# Editing a minibinder against a hemin receptor

The target is a hemin receptor from Alphaproteobacteria, possibly a single domain of it.

Target sequence: MTPDQIALVKSTFVYAIPISDAVATDFYDRLFAQCPHLRAMFAKDMAAQRQKLMLTLTAIVTDLDNLDRLVPMVTELARRHVGYGVRDEHYAPVATALIETLRQALGARFTPAVEAAWGAAYGVLSNAMIQAVRMAA

Starting binder sequence: GMTKEEFYEEVRRIARSMDPEDAIAEIRKLARRFLKENPDVDEEEVLLFVFKIESALVRLLLAAEEAYERRRGS

Folding the sequences together gives this model.
Amino acid sequence: MTPDQIALVKSTFVYAIPISDAVATDFYDRLFAQCPHLRAMFAKDMAAQRQKLMLTLTAIVTDLDNLDRLVPMVTELARRHVGYGVRDEHYAPVATALIETLRQALGARFTPAVEAAWGAAYGVLSNAMIQAVRMAA
Amino acid sequence: GMTKEEFYEEVRRIARSMDPEDAIAEIRKLARRFLKENPDVDEEEVLLFVFKIESALVRLLLAAEEAYERRRGS
């Protein structure tokens, strides 16, 4: 990611803060519409799950410019998700749900440059998670 | 109503007085209400301030979780 892309992710993420539960609700609605079988992987308490998603996003965005902190955090996240049955094929539906959720939430702020920046951020995340699984083998 | 300076002070007070996860939830509620009631404030400035506070709180939350896991995994 470039410094400009990191700045775009941070400067647009802040607008999700006051509507974070609505953002997480939309994300899971979209994800489960694409992949109904994933619903069984999540806890019955979806309010807690939505809060955890938004806390995780905040932590990732916080350290997008600090690889020394980001990579270990994402590696730990990846190892926990392997135990839940998350596989490489799930990263594309998650990316689609995330991007469309952000498009809805950010409206006119979701320019092609902003979309590319969030895509690059998700690429960094998913690559680190895949690498963590490979190294654990 | 609440001024911007009073809002920032209340955000800092909440951050110091609650567990990080509860503090983040409370700060988000306060920010939503403050922005709704004060449409002429610089929204980006306010949200960047909130993000800085929440960034510190999530780092505290993650550090506490890591310390707990080390004690259980020793």

All structures and binding effects here are computed rather than measured, and they could be mistaken.

## Trial 1

The starting binder is the first parent sequence, and its R28 rests against target I17 and S20, hydrogen-bonding to S20 and T58. Would you expect R to L at position 28 to help this binder engage the target?

No, it should greatly hinder engagement. Leucine keeps only the I17 contact, and the lost hydrogen bonds probably matter. The edit is dropped.

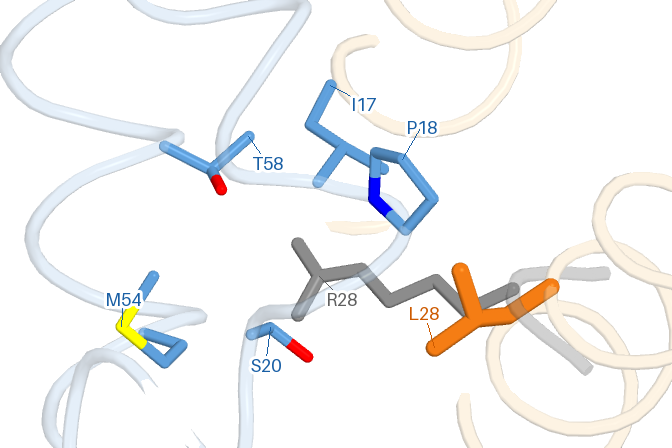
R to L at position 28, with the old side chain gray, the new one orange, and target I17, P18, S20, M54 and T58 blue. Dashes in these pictures mark polar contacts in a single prediction; the text goes by what most predictions agree on, which may be fewer bonds.

## Trial 2

Binder A31 has no steady contact, R32 grazes target P18 and I19, and R59 meets target T62 and R69 while salt-bridging D63. Could you tell me whether A to S at position 31, R to V at 32 and R to H at 59 are likely to hurt the interaction?

Yes, they likely hurt it. Serine stays out of contact, valine settles against P18, and histidine trades the salt bridge for hydrogen bonds to target D63 and R69. That trade may be costly, but no edit is isolated. None is kept.

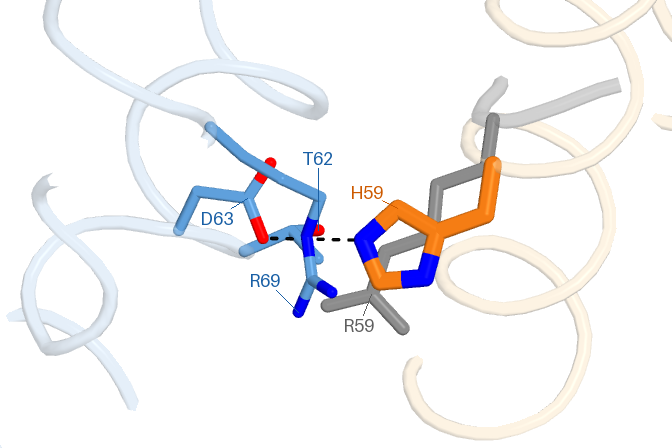
R to H at position 59, with target T62, D63 and R69.

## Trial 3

Binder E69 only brushes target R80. Is the variant with E to D at position 69 going to bind worse?

No, about equally, by prediction. Aspartate lies near the similarly negative target E76, apparently at little cost. The parent sequence stays.

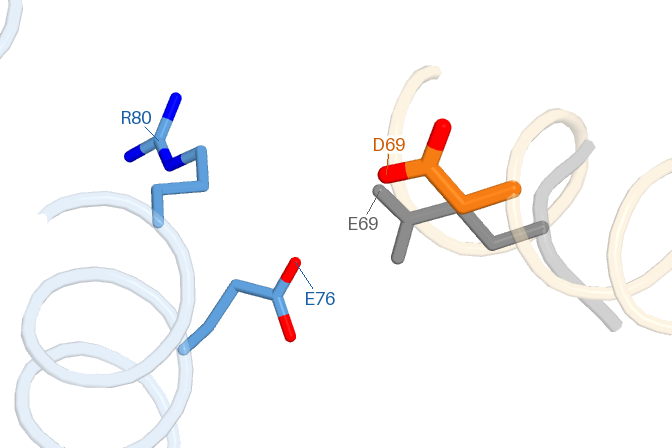
E to D at position 69, with target E76 and R80.

## Trial 4

Binder V50 sits against target I17. Would you expect V to G at position 50 to help engagement?

No, it should hinder it severely, and the binder can no longer be placed reliably. Glycine removes a hydrophobic contact and may also destabilize the binder's third helix. Valine stays.

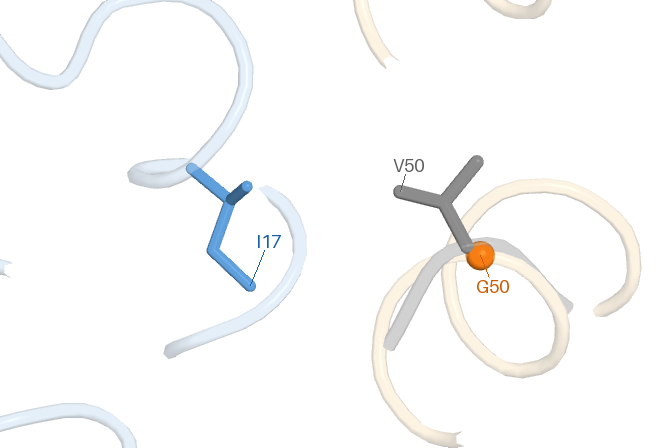
V to G at position 50, with target I17.

## Trial 5

Binder L35 skims target P18, E43 touches target Y15 and salt-bridges R109, and R59 pairs with target D63 beside T62 and R69. Are L to K at position 35, E to S at 43 and R to H at 59 likely to hurt the interaction?

Yes, they likely hurt it badly. No dependable bound structure emerges. Removing salt bridges at separate sites could contribute, though the blame cannot be divided. All are discarded.

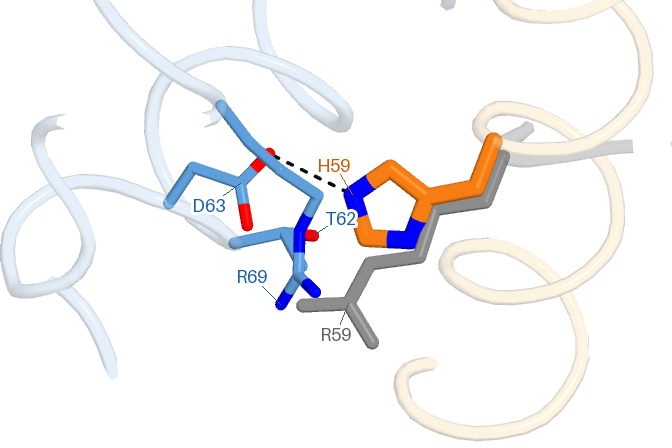
R to H at position 59, with target T62, D63 and R69.

## Trial 6

Binder R32 grazes target P18 and I19, E69 grazes target R80, and R70 has no steady partner. Is the variant with R to V at position 32, E to R at 69 and R to E at 70 going to bind worse?

No, predicted binding is about equal. Valine leans on P18 and the new arginine just reaches target E76, while binder E43 loses its salt bridge to target R109. Gains and losses may cancel, and the parent sequence stands.

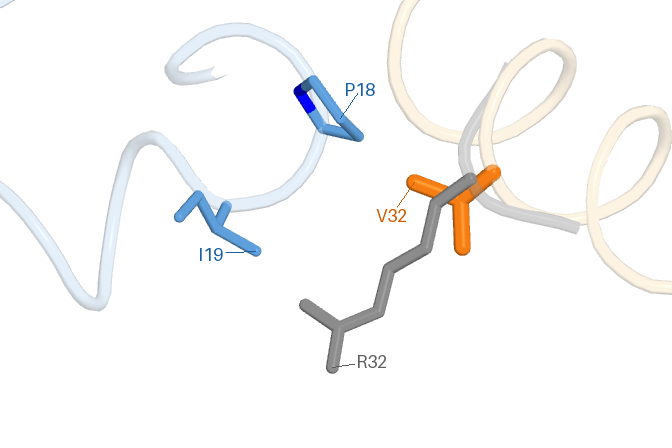
R to V at position 32, with target P18 and I19.

## Trial 7

Binder A25 lightly touches target Q51, as R32 does target P18 and I19, and E69 target R80. Would you expect A to L at position 25, R to V at 32 and E to R at 69 to help engagement?

Yes, they should help, and this becomes the parent sequence. Leucine lies against Q51, while the other contacts change as in trial 6. Its longer reach is a plausible reason, but this variant also lacks that trial's edit at position 70, so the credit is uncertain.

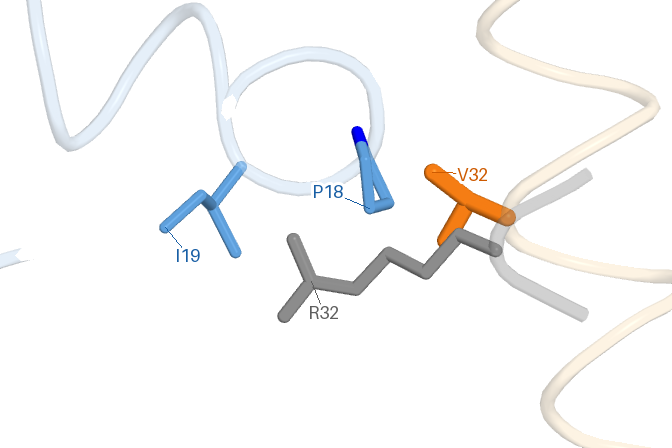
R to V at position 32, with target P18 and I19.

## Trial 8

Binder L62 rests on target M73. Could you let me know whether L to V at position 62 is likely to hurt the interaction?

No, it should actually help, and the edit joins the parent sequence. Valine only skims target A59 and M73, but binder V58 now reaches target T62, and binder R69 salt-bridges target E76. The smaller side chain may let the helix settle more favorably.

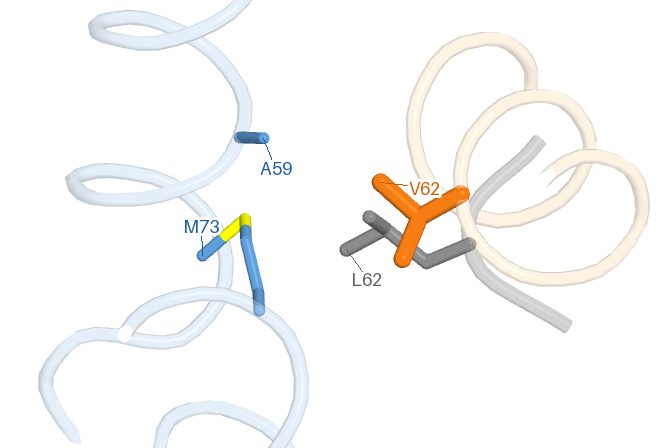
L to V at position 62, with target A59 and M73.

## Trial 9

In this parent sequence, binder R28 touches target I17 and hydrogen-bonds to S20 and T58. Is the variant with R to L at position 28 going to bind worse?

Yes, far worse by prediction, with no trustworthy placement on the target. As in trial 1, leucine's side chain cannot form those hydrogen bonds, which is the likely cause. Arginine stays.

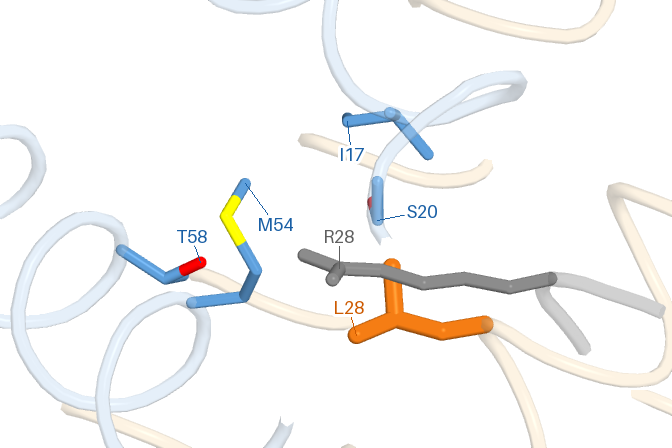
R to L at position 28, with target I17, S20, M54 and T58.

## Trial 10

Binder E21 contacts target L55, R59 touches target T62 and salt-bridges D63, and V62 brushes target A59 and M73. Would you expect E to R at position 21, R to H at 59 and V to E at 62 to help engagement?

No, they should strongly hinder it. The new arginine keeps L55, while histidine touches target T62 and R69 and hydrogen-bonds to D63. Glutamate pairs with target R69 but sits near the negative D63, and binder R69 loses target E76. Poorer charge pairing may be responsible, though no edit can be singled out. None carries forward.

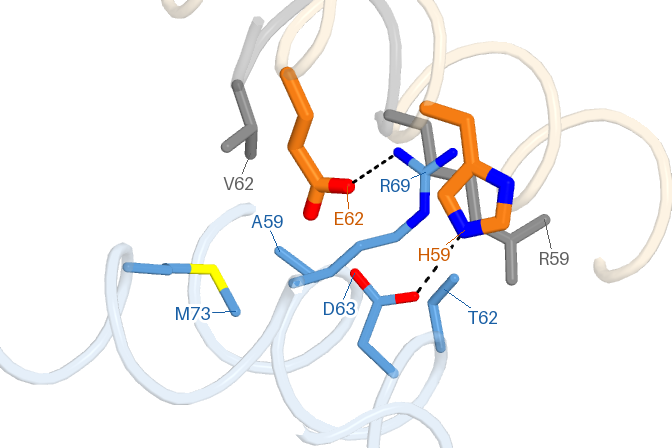
R to H at position 59 and V to E at 62, with target A59, T62, D63, R69 and M73.

## Trial 11

Binder S55 touches and hydrogen-bonds to target T62. Is S to I at position 55 likely to hurt the interaction?

Yes, it likely hurts it greatly, leaving no reliable model of the complex. Isoleucine lacks the hydroxyl and probably crowds a close-fitting spot. Serine stays.

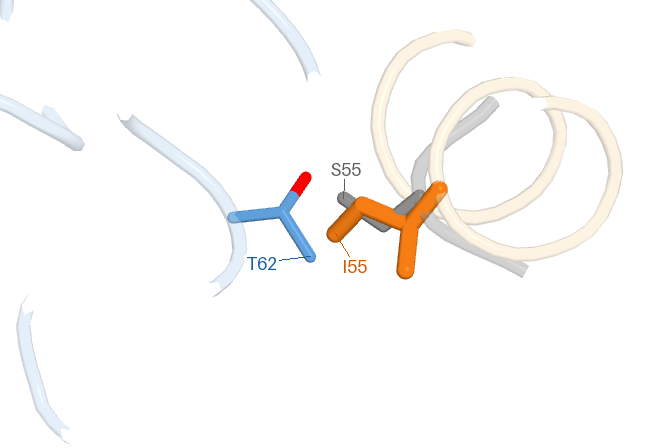
S to I at position 55, with target T62.

## Trial 12

Binder E44 lies against target Y15. Is the variant with E to Q at position 44 going to bind worse?

No, it is expected to bind about equally. The similarly shaped glutamine keeps the contact, suggesting that the charge is dispensable. The parent sequence is unchanged.

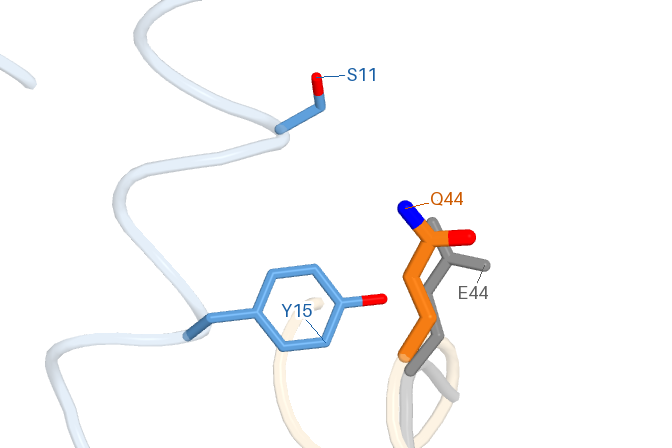
E to Q at position 44, with target S11 and Y15.

## Trial 13

Binder L35 makes only glancing contact with target P18. Would you expect L to K at position 35 to help engagement?

No, it should hinder it. Lysine finds no steady partner, a change too small to explain the result. Perhaps leucine supports the binder's own fold. The edit is dropped.

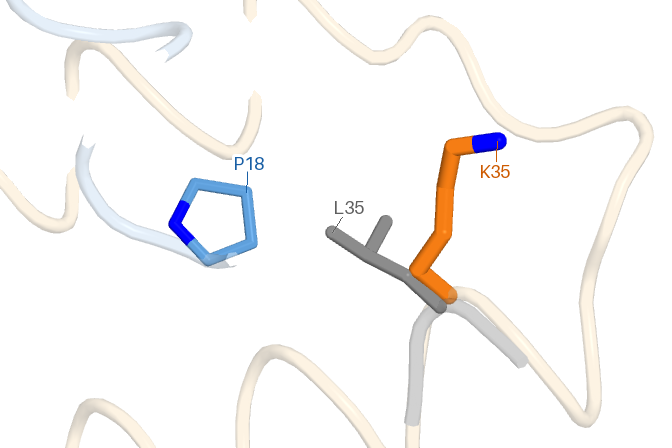
L to K at position 35, with target P18.

## Trial 14

Given that binder E44 rests on target Y15, could you tell me whether E to V at position 44 is likely to hurt the interaction?

Yes, it likely does. Valine still touches Y15, but binder E43 no longer does, and binder R69 loses target E76. Unlike glutamate and glutamine, valine branches near the backbone, which may disturb the helix. Glutamate stays.

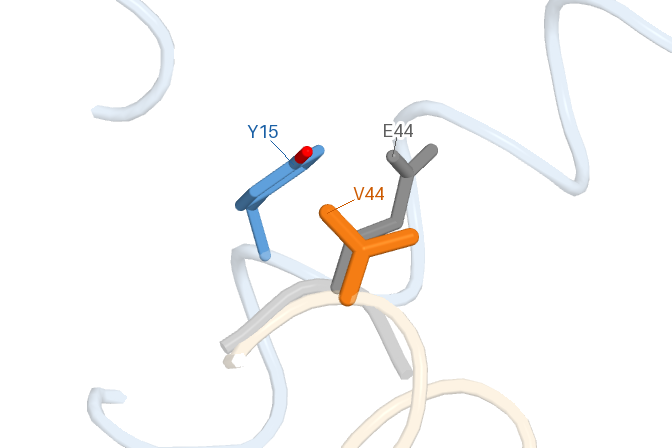
E to V at position 44, with target Y15.

## Trial 15

Binder I24 sits against target L55. Is the variant with I to V at position 24 going to bind worse?

No, about equally in the prediction. Valine still reaches L55, so a slightly smaller hydrophobic group seems sufficient. The parent sequence keeps isoleucine.

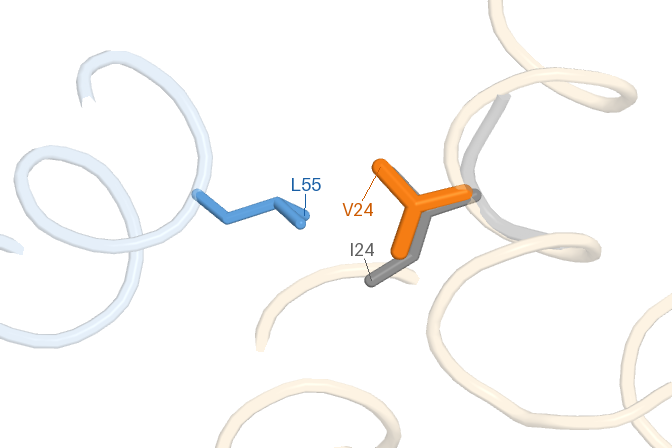
I to V at position 24, with target L55.

## Trial 16

At that same contact between binder I24 and target L55, would you expect I to N at position 24 to help engagement?

No, it should hinder it greatly. Asparagine also touches L55, while binder V58 loses target T62. Since the similarly sized valine is tolerated, polarity is the likelier problem. The edit is discarded.

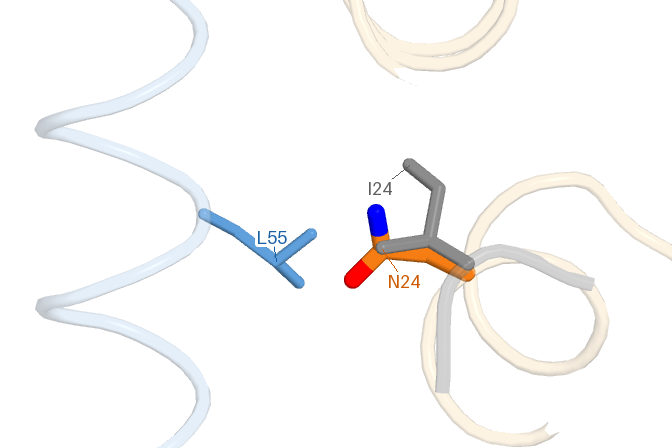
I to N at position 24, with target L55.

## Trial 17

Binder R59 touches target T62 and salt-bridges D63, close to the positive target R69. Is R to N at position 59 likely to hurt the interaction?

Yes, it likely hurts it severely. The shorter, neutral asparagine scarcely reaches those residues. Arginine's reach and salt bridge seem to outweigh any repulsion, and it stays.

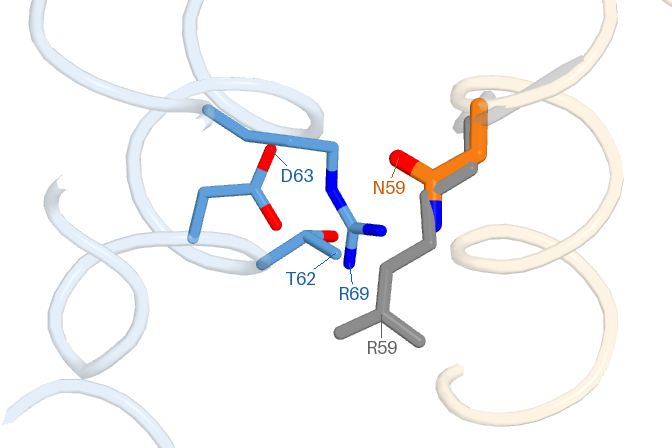
R to N at position 59, with target T62, D63 and R69.

## Which design comes out best?

The design from trial 8 does, with a confidently modelled interface and better predicted binding than the start. It carries A to L at position 25, R to V at 32, L to V at 62 and E to R at 69.

Final binder sequence: GMTKEEFYEEVRRIARSMDPEDAILEIRKLAVRFLKENPDVDEEEVLLFVFKIESALVRLLVAAEEAYRRRRGS

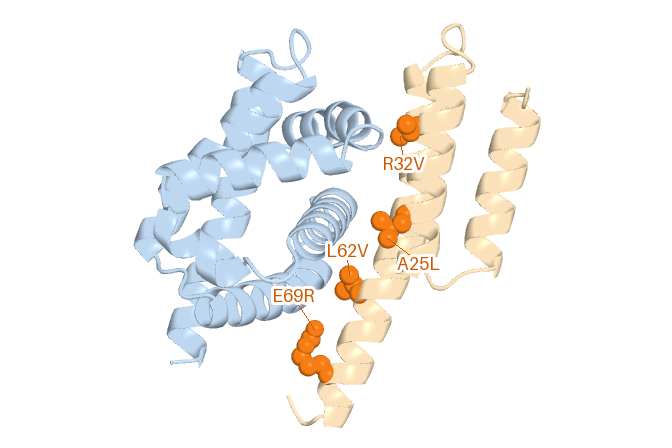
The final complex, with the target pale blue, the binder pale orange, and side chains that differ from the start as orange spheres.

## What does this target want from a binder?

The predictions favor polar anchors set among hydrophobic contacts. The binder's anchors are arginine at 28 for target S20 and T58, a small hydroxyl side chain at 55 for target T62, and arginine at 59 for target D63.

Around them, the models favor isoleucine or valine at 24 against target L55, valine at 50 against target I17, and valine over leucine at 62. Binder L47 and F51 cover the patch around target V14, and binder V58 meets target A59, though none of these is tested. Position 44 accepts glutamate or glutamine. Binder L25, V32 and R69 are favored as a group, facing target Q51, P18 and E76 respectively.

The predictions argue against hydrophobic replacements at 28 or 55, a short neutral side chain at 59, a polar one at 24, glycine at 50, lysine at 35 and valine at 44.